# Nanobody design against a cold-shock protein

The target is the cold-shock protein from Phycisphaerae bacterium.

Target sequence: MPLGTITRFFKKQGYGYITPDGNDGDYVVVLDEVVSDRLVEFGEGVRVQFEEGDDAMGLRASNVVVLEMPETGLLP

Starting nanobody, numbered sequentially along the chain: QVQLVESGGRLVQTGGSLRLSCAASGDTFTILAVGWFRQAPGKEREFVAAILWEIGRTYYADSVAGRFTISRDNAKNTVALQMNSLKPEDTAIYYCAAGVLLPGGTVELYWGQGTQVTVSS

Predicted structure:
Amino acid sequence: MPLGTITRFFKKQGYGYITPDGNDGDYVVVLDEVVSDRLVEFGEGVRVQFEEGDDAMGLRASNVVVLEMPETGLLP
Amino acid sequence: QVQLVESGGRLVQTGGSLRLSCAASGDTFTILAVGWFRQAPGKEREFVAAILWEIGRTYYADSVAGRFTISRDNAKNTVALQMNSLKPEDTAIYYCAAGVLLPGGTVELYWGQGTQVTVSS
């Protein structure tokens, strides 16, 4: 499963973008696809593991998991 | 509900250019991404190009890279596909598709009816 970083997040609308490691494209993430606990801070800079979605465009992320995070929200 | 309407498909000569348009309309929605796909007779539908709406990142199939350009007009909820250096193998029905975020958080994928592009030799 690819790894990436949340690079934009629109909290009120509940969607954002993941930039994969290697920077070979961006994926749309919506909160319904995030499987991590909602109490974990989710926004720009958060490290995630994800799957490419099965949509026709292949640009949506699915099964998005927040990687274990330090208390400060900094990534490892 | 969201509706997508393509326009601009027609007959053109090899080496010619054509501009397709896709207009999104309907109830309140947020466009997340728009793509163009095409289907030639007897073949599977294939990806052509896409744009991530808010950040403007674009993607192209290898077969069209450098010849086609996808762009958006945020104010009008429209997307264009500029097609240059057309070849007979570009002949297909071209469909636009949009992934949209609806109120309540649901993401839906909508398809247009298609517009025919025919490239003659």

All structures and outcomes here come from computer prediction, with nothing measured in the lab.

## Mutant 1

Introduce Gly35Asn, Tyr59Trp and Gly99Ala, and predicted binding declines sharply. In the starting design, our first incumbent, both glycines graze target Met57, while Tyr59 in CDR2 lies against target Gly25 and Leu59 and hydrogen-bonds to the backbone of Asp26. The mutant has no reliable pose. Every change adds bulk, so crowding is plausible, but none can be singled out.

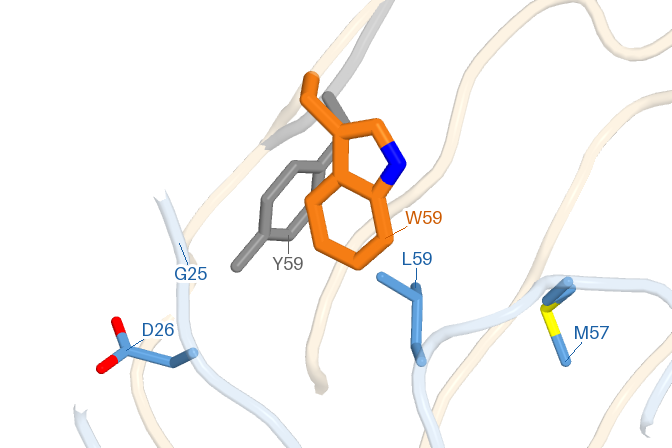
Tyr59Trp laid onto the earlier pose near target Gly25, Asp26, Met57 and Leu59, with the old side chain gray, the new one orange and target residues blue. Dashes in these pictures mark polar contacts in a single prediction; the text follows the consensus of the predictions, so the two can differ.

## Mutant 2

In this binder, Ala50Phe, Tyr59Phe and Leu101Ile greatly reduce predicted binding. Ala50 in CDR2 just reaches target Met57 and Leu59, and Leu101 in CDR3 rests on target Gln13 and Tyr15. The model cannot place the mutant confidently. A ring at 50 may not fit, and Phe59 lacks tyrosine's hydrogen-bonding hydroxyl.

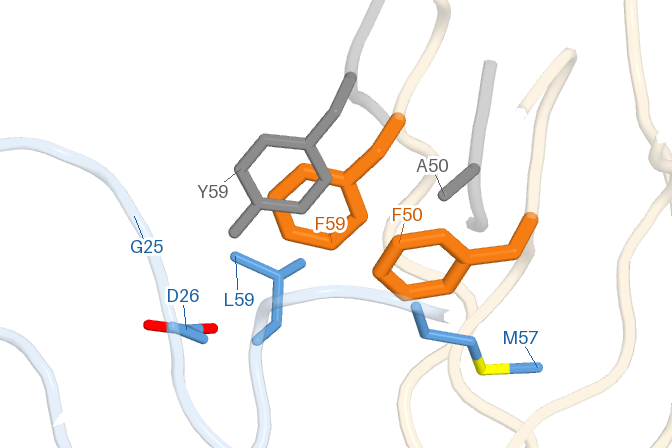
Tyr59Phe and Ala50Phe with target Gly25, Asp26, Met57 and Leu59.

## Mutant 3

Gly105Ser with Leu109Val, both in CDR3, is flagged for a possible affinity loss. Glancing contacts become firmer, Ser105 against target Asp32 and Val109 against target Met57. Elsewhere the interface shifts: binder Ala33 trades target Met57 for Leu59, Phe37 leaves target Ala56, and Leu52 leaves target Leu59. New hydrogen bonds to target Tyr17 and Asp26 apparently do not compensate.

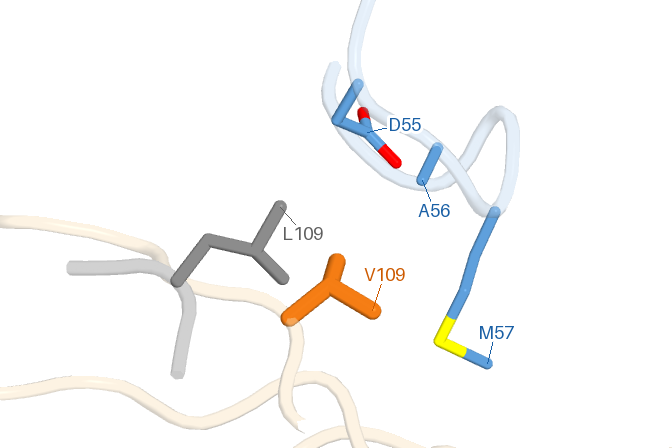
Leu109Val with target Asp55, Ala56 and Met57.

## Mutant 4

The Val34Asn, Ala50Pro variant is predicted to lose affinity. Val34 in CDR1 and Ala50 both skim target Met57, and no dependable pose survives their replacement. Asparagine and proline are poor strand formers, so the trouble may lie in the nanobody's own fold.

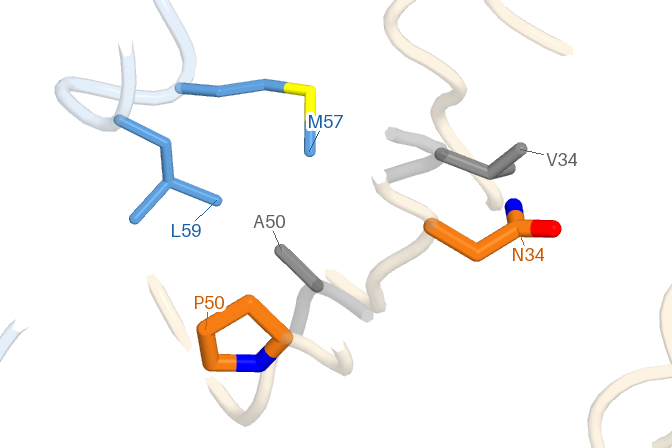
Ala50Pro and Val34Asn with target Met57 and Leu59.

## Mutant 5

Per the model, Ala33Ile probably lowers affinity for the target. Ala33 in CDR1 sits against target Met57, whereas the mutant has no convincing pose. Isoleucine branches right beside the backbone, perhaps where there is little room.

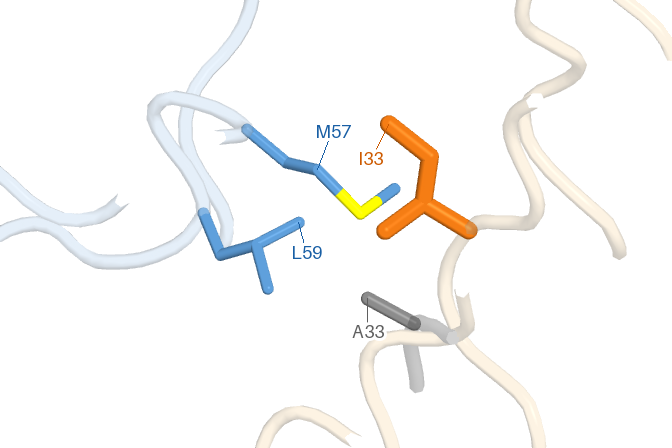
Ala33Ile with target Met57 and Leu59.

## Mutant 6

For binding to the target, Ala33Met is predicted to be beneficial, and this mutant becomes the incumbent. Met33 keeps the contact with target Met57 and extends to Val28 and Leu59. Since isoleucine fared worse, shape seems to matter: a flexible, unbranched chain can reach into this hydrophobic patch without crowding its entrance.

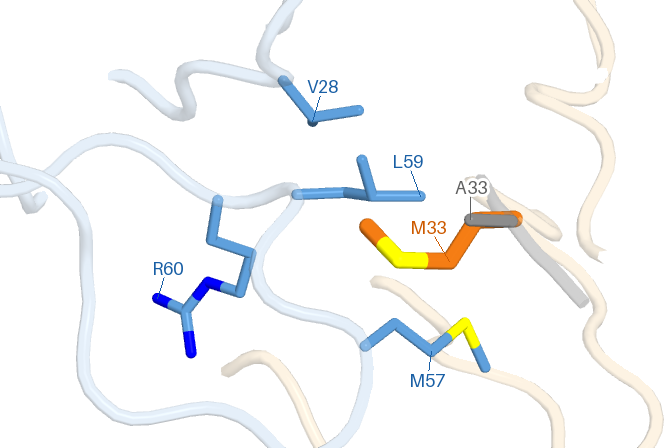
Ala33Met with target Val28, Met57, Leu59 and Arg60.

## Mutant 7

Combine Thr30Asp, Leu52Phe and Ile55Leu, and computed binding falls steeply. Thr30 in CDR1 leans on target Tyr15. In CDR2, Leu52 and Ile55 both cover target Tyr17 and Asp26, also reaching Leu59 and Arg8 respectively. With no trustworthy new pose, I can only suspect the reshaped packing or the charge placed beside an aromatic ring.

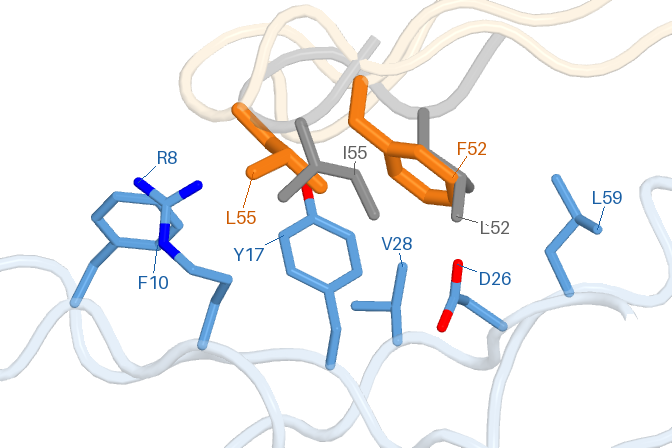
Leu52Phe and Ile55Leu with target Arg8, Phe10, Tyr17, Asp26, Val28 and Leu59.

## Mutant 8

Here, Leu102Tyr and Val107Trp in CDR3 boost predicted binding, and both are carried forward. Val107 contacts target Val30 and Arg60, while Trp107 keeps Arg60 and exchanges Val30 for Asp55. Binder Ile55 loses target Arg8. An indole is a good partner for arginine, but the credit is uncertain: Tyr102, though it has no lasting target contact, might influence the loop.

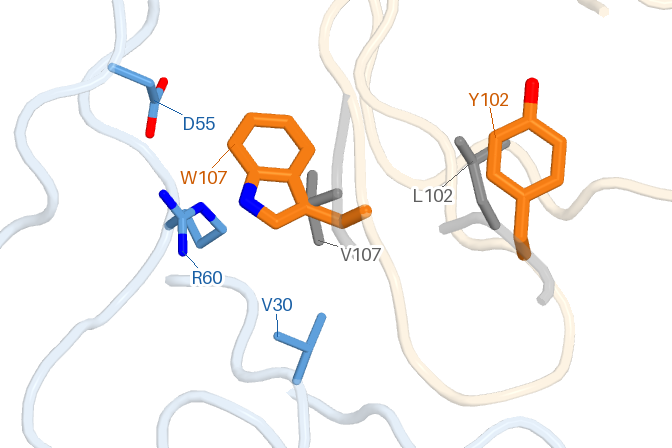
Val107Trp and Leu102Tyr with target Val30, Asp55 and Arg60.

## Mutant 9

Tyr59Phe with Gly105Pro comes up as a possible loss of predicted affinity. Phe59 still lies against target Gly25 and Leu59, but the hydrogen bond to the Asp26 backbone is gone. Pro105 only brushes target Gln13, Gly14 and Asp32. The missing hydroxyl is a natural suspect, although proline also constrains CDR3.

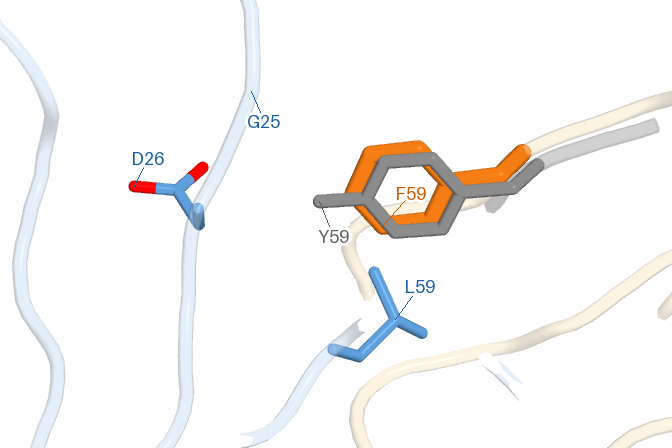
Tyr59Phe with target Gly25, Asp26 and Leu59.

## Mutant 10

The Gly99Gln variant loses affinity in the model. Where glycine grazes target Met57, glutamine also approaches Asp55 and Arg60, but engages none firmly. Binder Trp107 picks up target Val30. It already occupies the Asp55 and Arg60 surface, so it may be keeping the glutamine from settling.

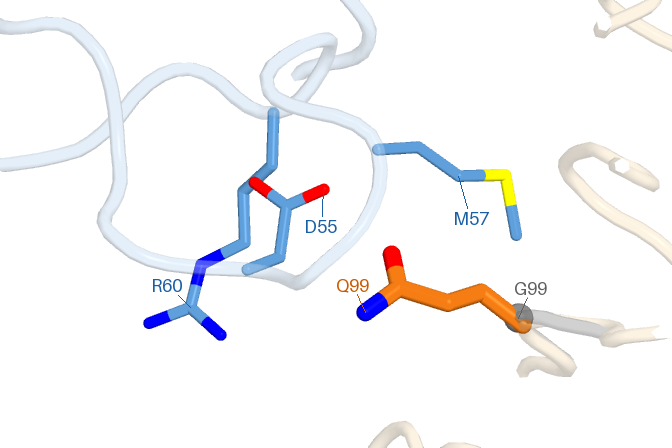
Gly99Gln with target Asp55, Met57 and Arg60.

## Mutant 11

By the model's account, Met33Pro with Trp107Val probably lowers affinity a great deal. No credible pose remains. The pair removes methionine's reach across target Val28, Met57 and Leu59, and tryptophan's cover of Asp55 and Arg60. Earlier designs dock with Val107, which makes proline the likelier cause.

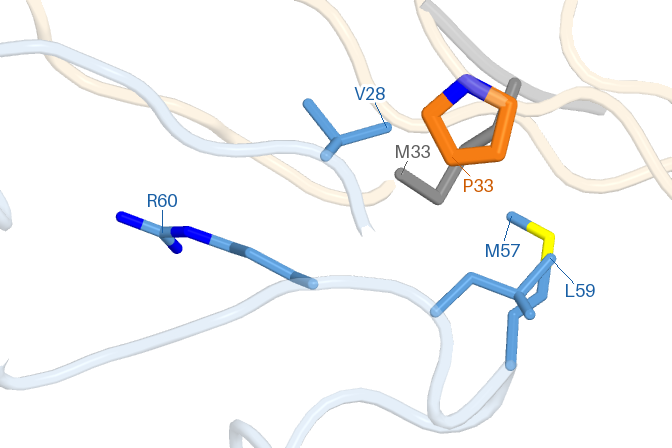
Met33Pro with target Val28, Met57, Leu59 and Arg60.

## Mutant 12

For predicted binding, Gly35Thr with Ile55Arg is strongly detrimental, and the pose becomes uncertain. Threonine adds bulk where Gly35 skims target Met57. Arginine replaces Ile55's packing on target Tyr17 and Asp26 with a long, charged chain that could pair with Asp26 but might be repelled by nearby Arg8.

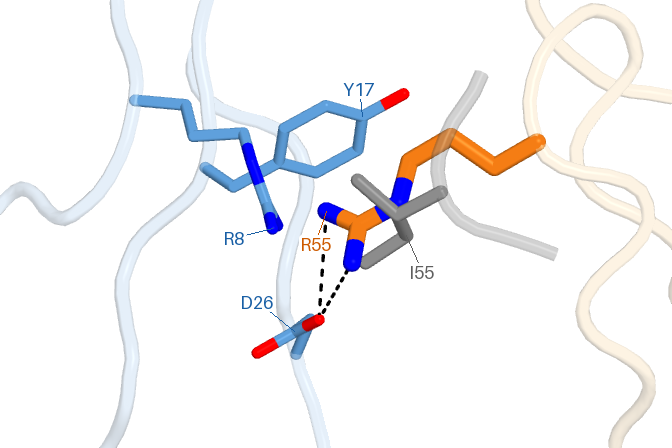
Ile55Arg with target Arg8, Tyr17 and Asp26.

## Mutant 13

Introduce Gly99Gln, Gly104Ser and Trp107Val, and you get better predicted binding and a new incumbent. Gln99 now hydrogen-bonds to target Asp55 and packs against it and Arg60, while Val107 returns to target Val30 and Arg60. Ser104 makes no persistent contact. Binder Ile55 regains target Arg8, and framework Trp111 leaves target Ala56.

Gly99Gln alone fared worse alongside Trp107, so context matters. My reading is that the two compete for one surface and valine makes room, though a contribution from Ser104 cannot be excluded.

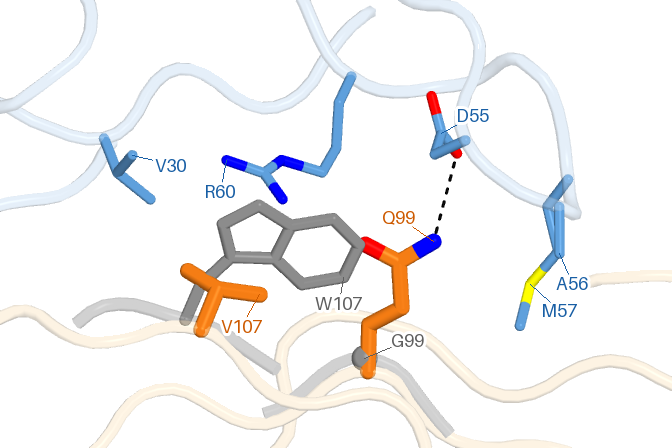
Gly99Gln and Trp107Val with target Val30, Asp55, Ala56, Met57 and Arg60.

## Mutant 14

In this binder, Gln99Tyr does not appreciably alter predicted binding, so glutamine stays. Tyrosine spreads over target Asp55, Ala56, Met57 and Arg60, exchanging the hydrogen bond to Asp55 for one to the Ala56 backbone. With valine at 107, either hydrogen-bonding side chain seems to serve.

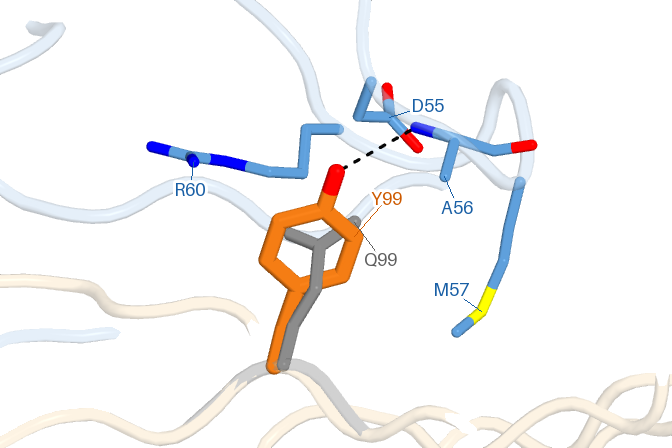
Gln99Tyr with target Asp55, Ala56, Met57 and Arg60.

## Mutant 15

The model flags Val34Pro, Glu54Lys and Gly105Pro for a possible large affinity loss, with no settled pose. Glu54 in CDR2 packs against target Phe10 and Tyr17, with a backbone hydrogen bond to Tyr17. Lysine would bring positive charge near target Arg8. The prolines replace residues that merely graze target Met57 and Asp32, but could distort the binder's backbone.

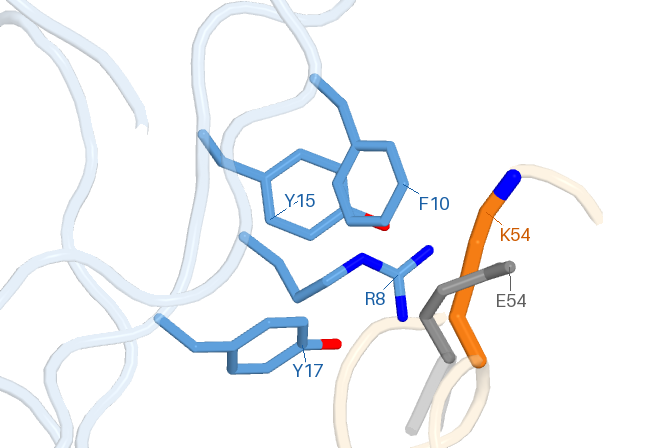
Glu54Lys with target Arg8, Phe10, Tyr15 and Tyr17.

## Mutant 16

The Leu109Asp variant roughly keeps its predicted affinity and is not adopted. Leucine's faint contact with target Ala56 disappears, and binder Trp111 settles against that residue. Position 109 appears peripheral enough to tolerate a charge.

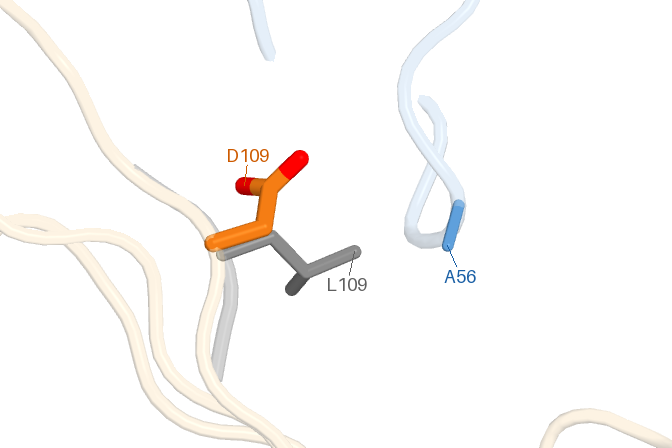
Leu109Asp with target Ala56.

## Mutant 17

Per the model, Thr106Pro with Leu109Asp probably leaves affinity about where it is, and the incumbent stands. Neither threonine nor proline at 106 holds a target contact, and Asp109 again gives up the light touch on target Ala56. This part of CDR3 seems to accommodate proline.

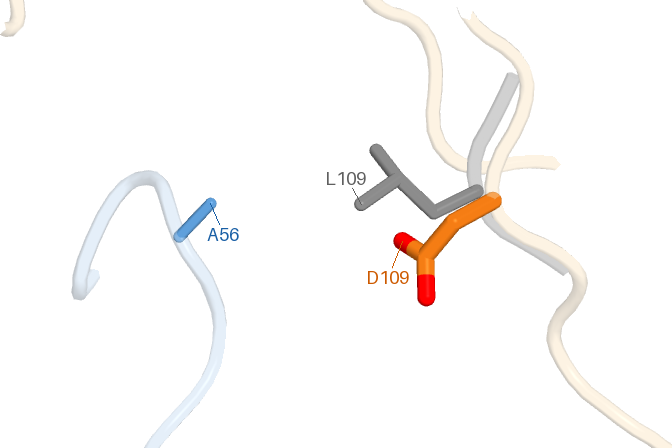
Leu109Asp, here paired with Thr106Pro, beside target Ala56.

## Mutant 18

For binding, Thr106Pro with Glu108Ala is predicted to be neutral, so neither is kept. Both CDR3 positions lack stable target contacts before and after. Binder Glu54 recovers the salt bridge to target Arg8 seen in the starting design, without evident benefit.

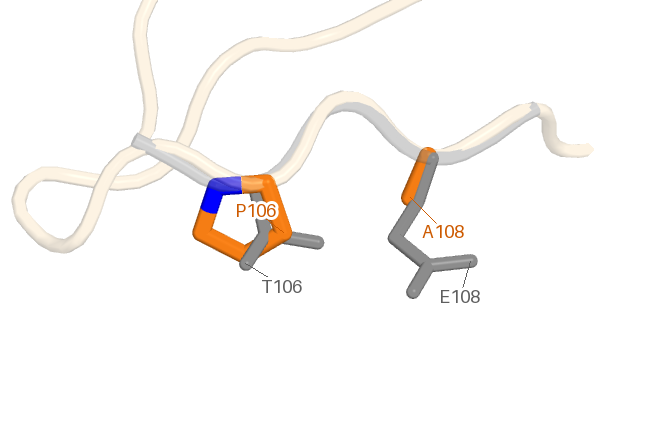
Thr106Pro and Glu108Ala, with no target residue close enough to draw.

## Mutant 19

Introduce Thr30Ile and predicted binding hardly shifts, leaving the incumbent in place. Isoleucine keeps threonine's contact with target Tyr15 and adds Gln13. Both are branched beside the backbone, and the extra hydrophobic surface seems to buy little.

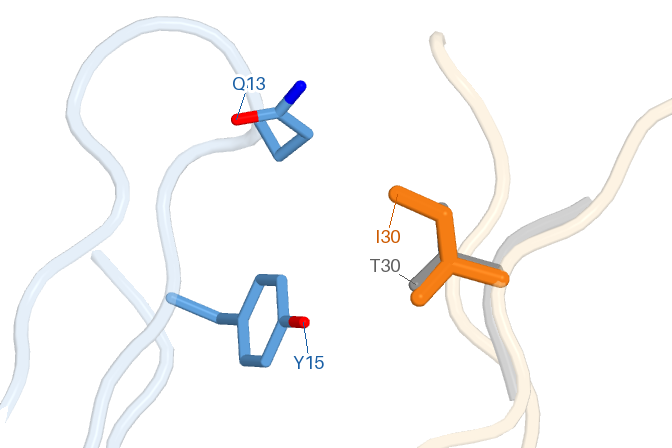
Thr30Ile with target Gln13 and Tyr15.

## The resulting design

The best design is mutant 13, which differs from the start by Ala33Met, Gly99Gln, Leu102Tyr and Gly104Ser. It is predicted to bind far better than the start, with moderate confidence in the modelled interface.

Final sequence: QVQLVESGGRLVQTGGSLRLSCAASGDTFTILMVGWFRQAPGKEREFVAAILWEIGRTYYADSVAGRFTISRDNAKNTVALQMNSLKPEDTAIYYCAAQVLYPSGTVELYWGQGTQVTVSS

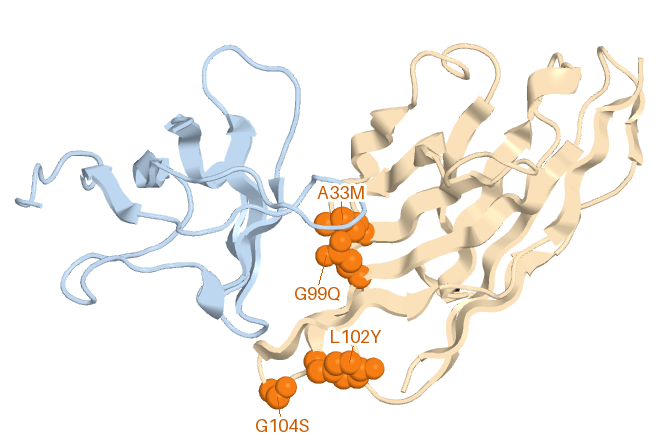
The final complex, with the target pale blue, the binder pale orange and the side chains that differ from the start as orange spheres.

## What this target wants

The predictions favor hydrophobic cover of the target's Val28, Met57 and Leu59. Flexible methionine at binder position 33 is the clearest single gain, supported by Leu32, framework Phe37 and Leu52. Target Tyr15 takes packing from binder Thr30, Leu32 and Leu101, and target Tyr17 from Leu52, Glu54 and Ile55. Target Asp26 is met by a salt bridge from binder Arg57 and a hydrogen bond from Tyr59, whose hydroxyl looks worth keeping.

At target Asp55 and Arg60, the model favors glutamine or tyrosine at binder 99 paired with a compact valine at 107. It disfavors Gln99 together with Trp107, and isoleucine at 33. Proline at 33, 34, 50 or 105, added bulk at 35 or 50, and positive charge at 54 or 55 also look risky, though these appear only in combinations. Binder positions 106, 108 and 109 tolerate some changes but offer no predicted gain.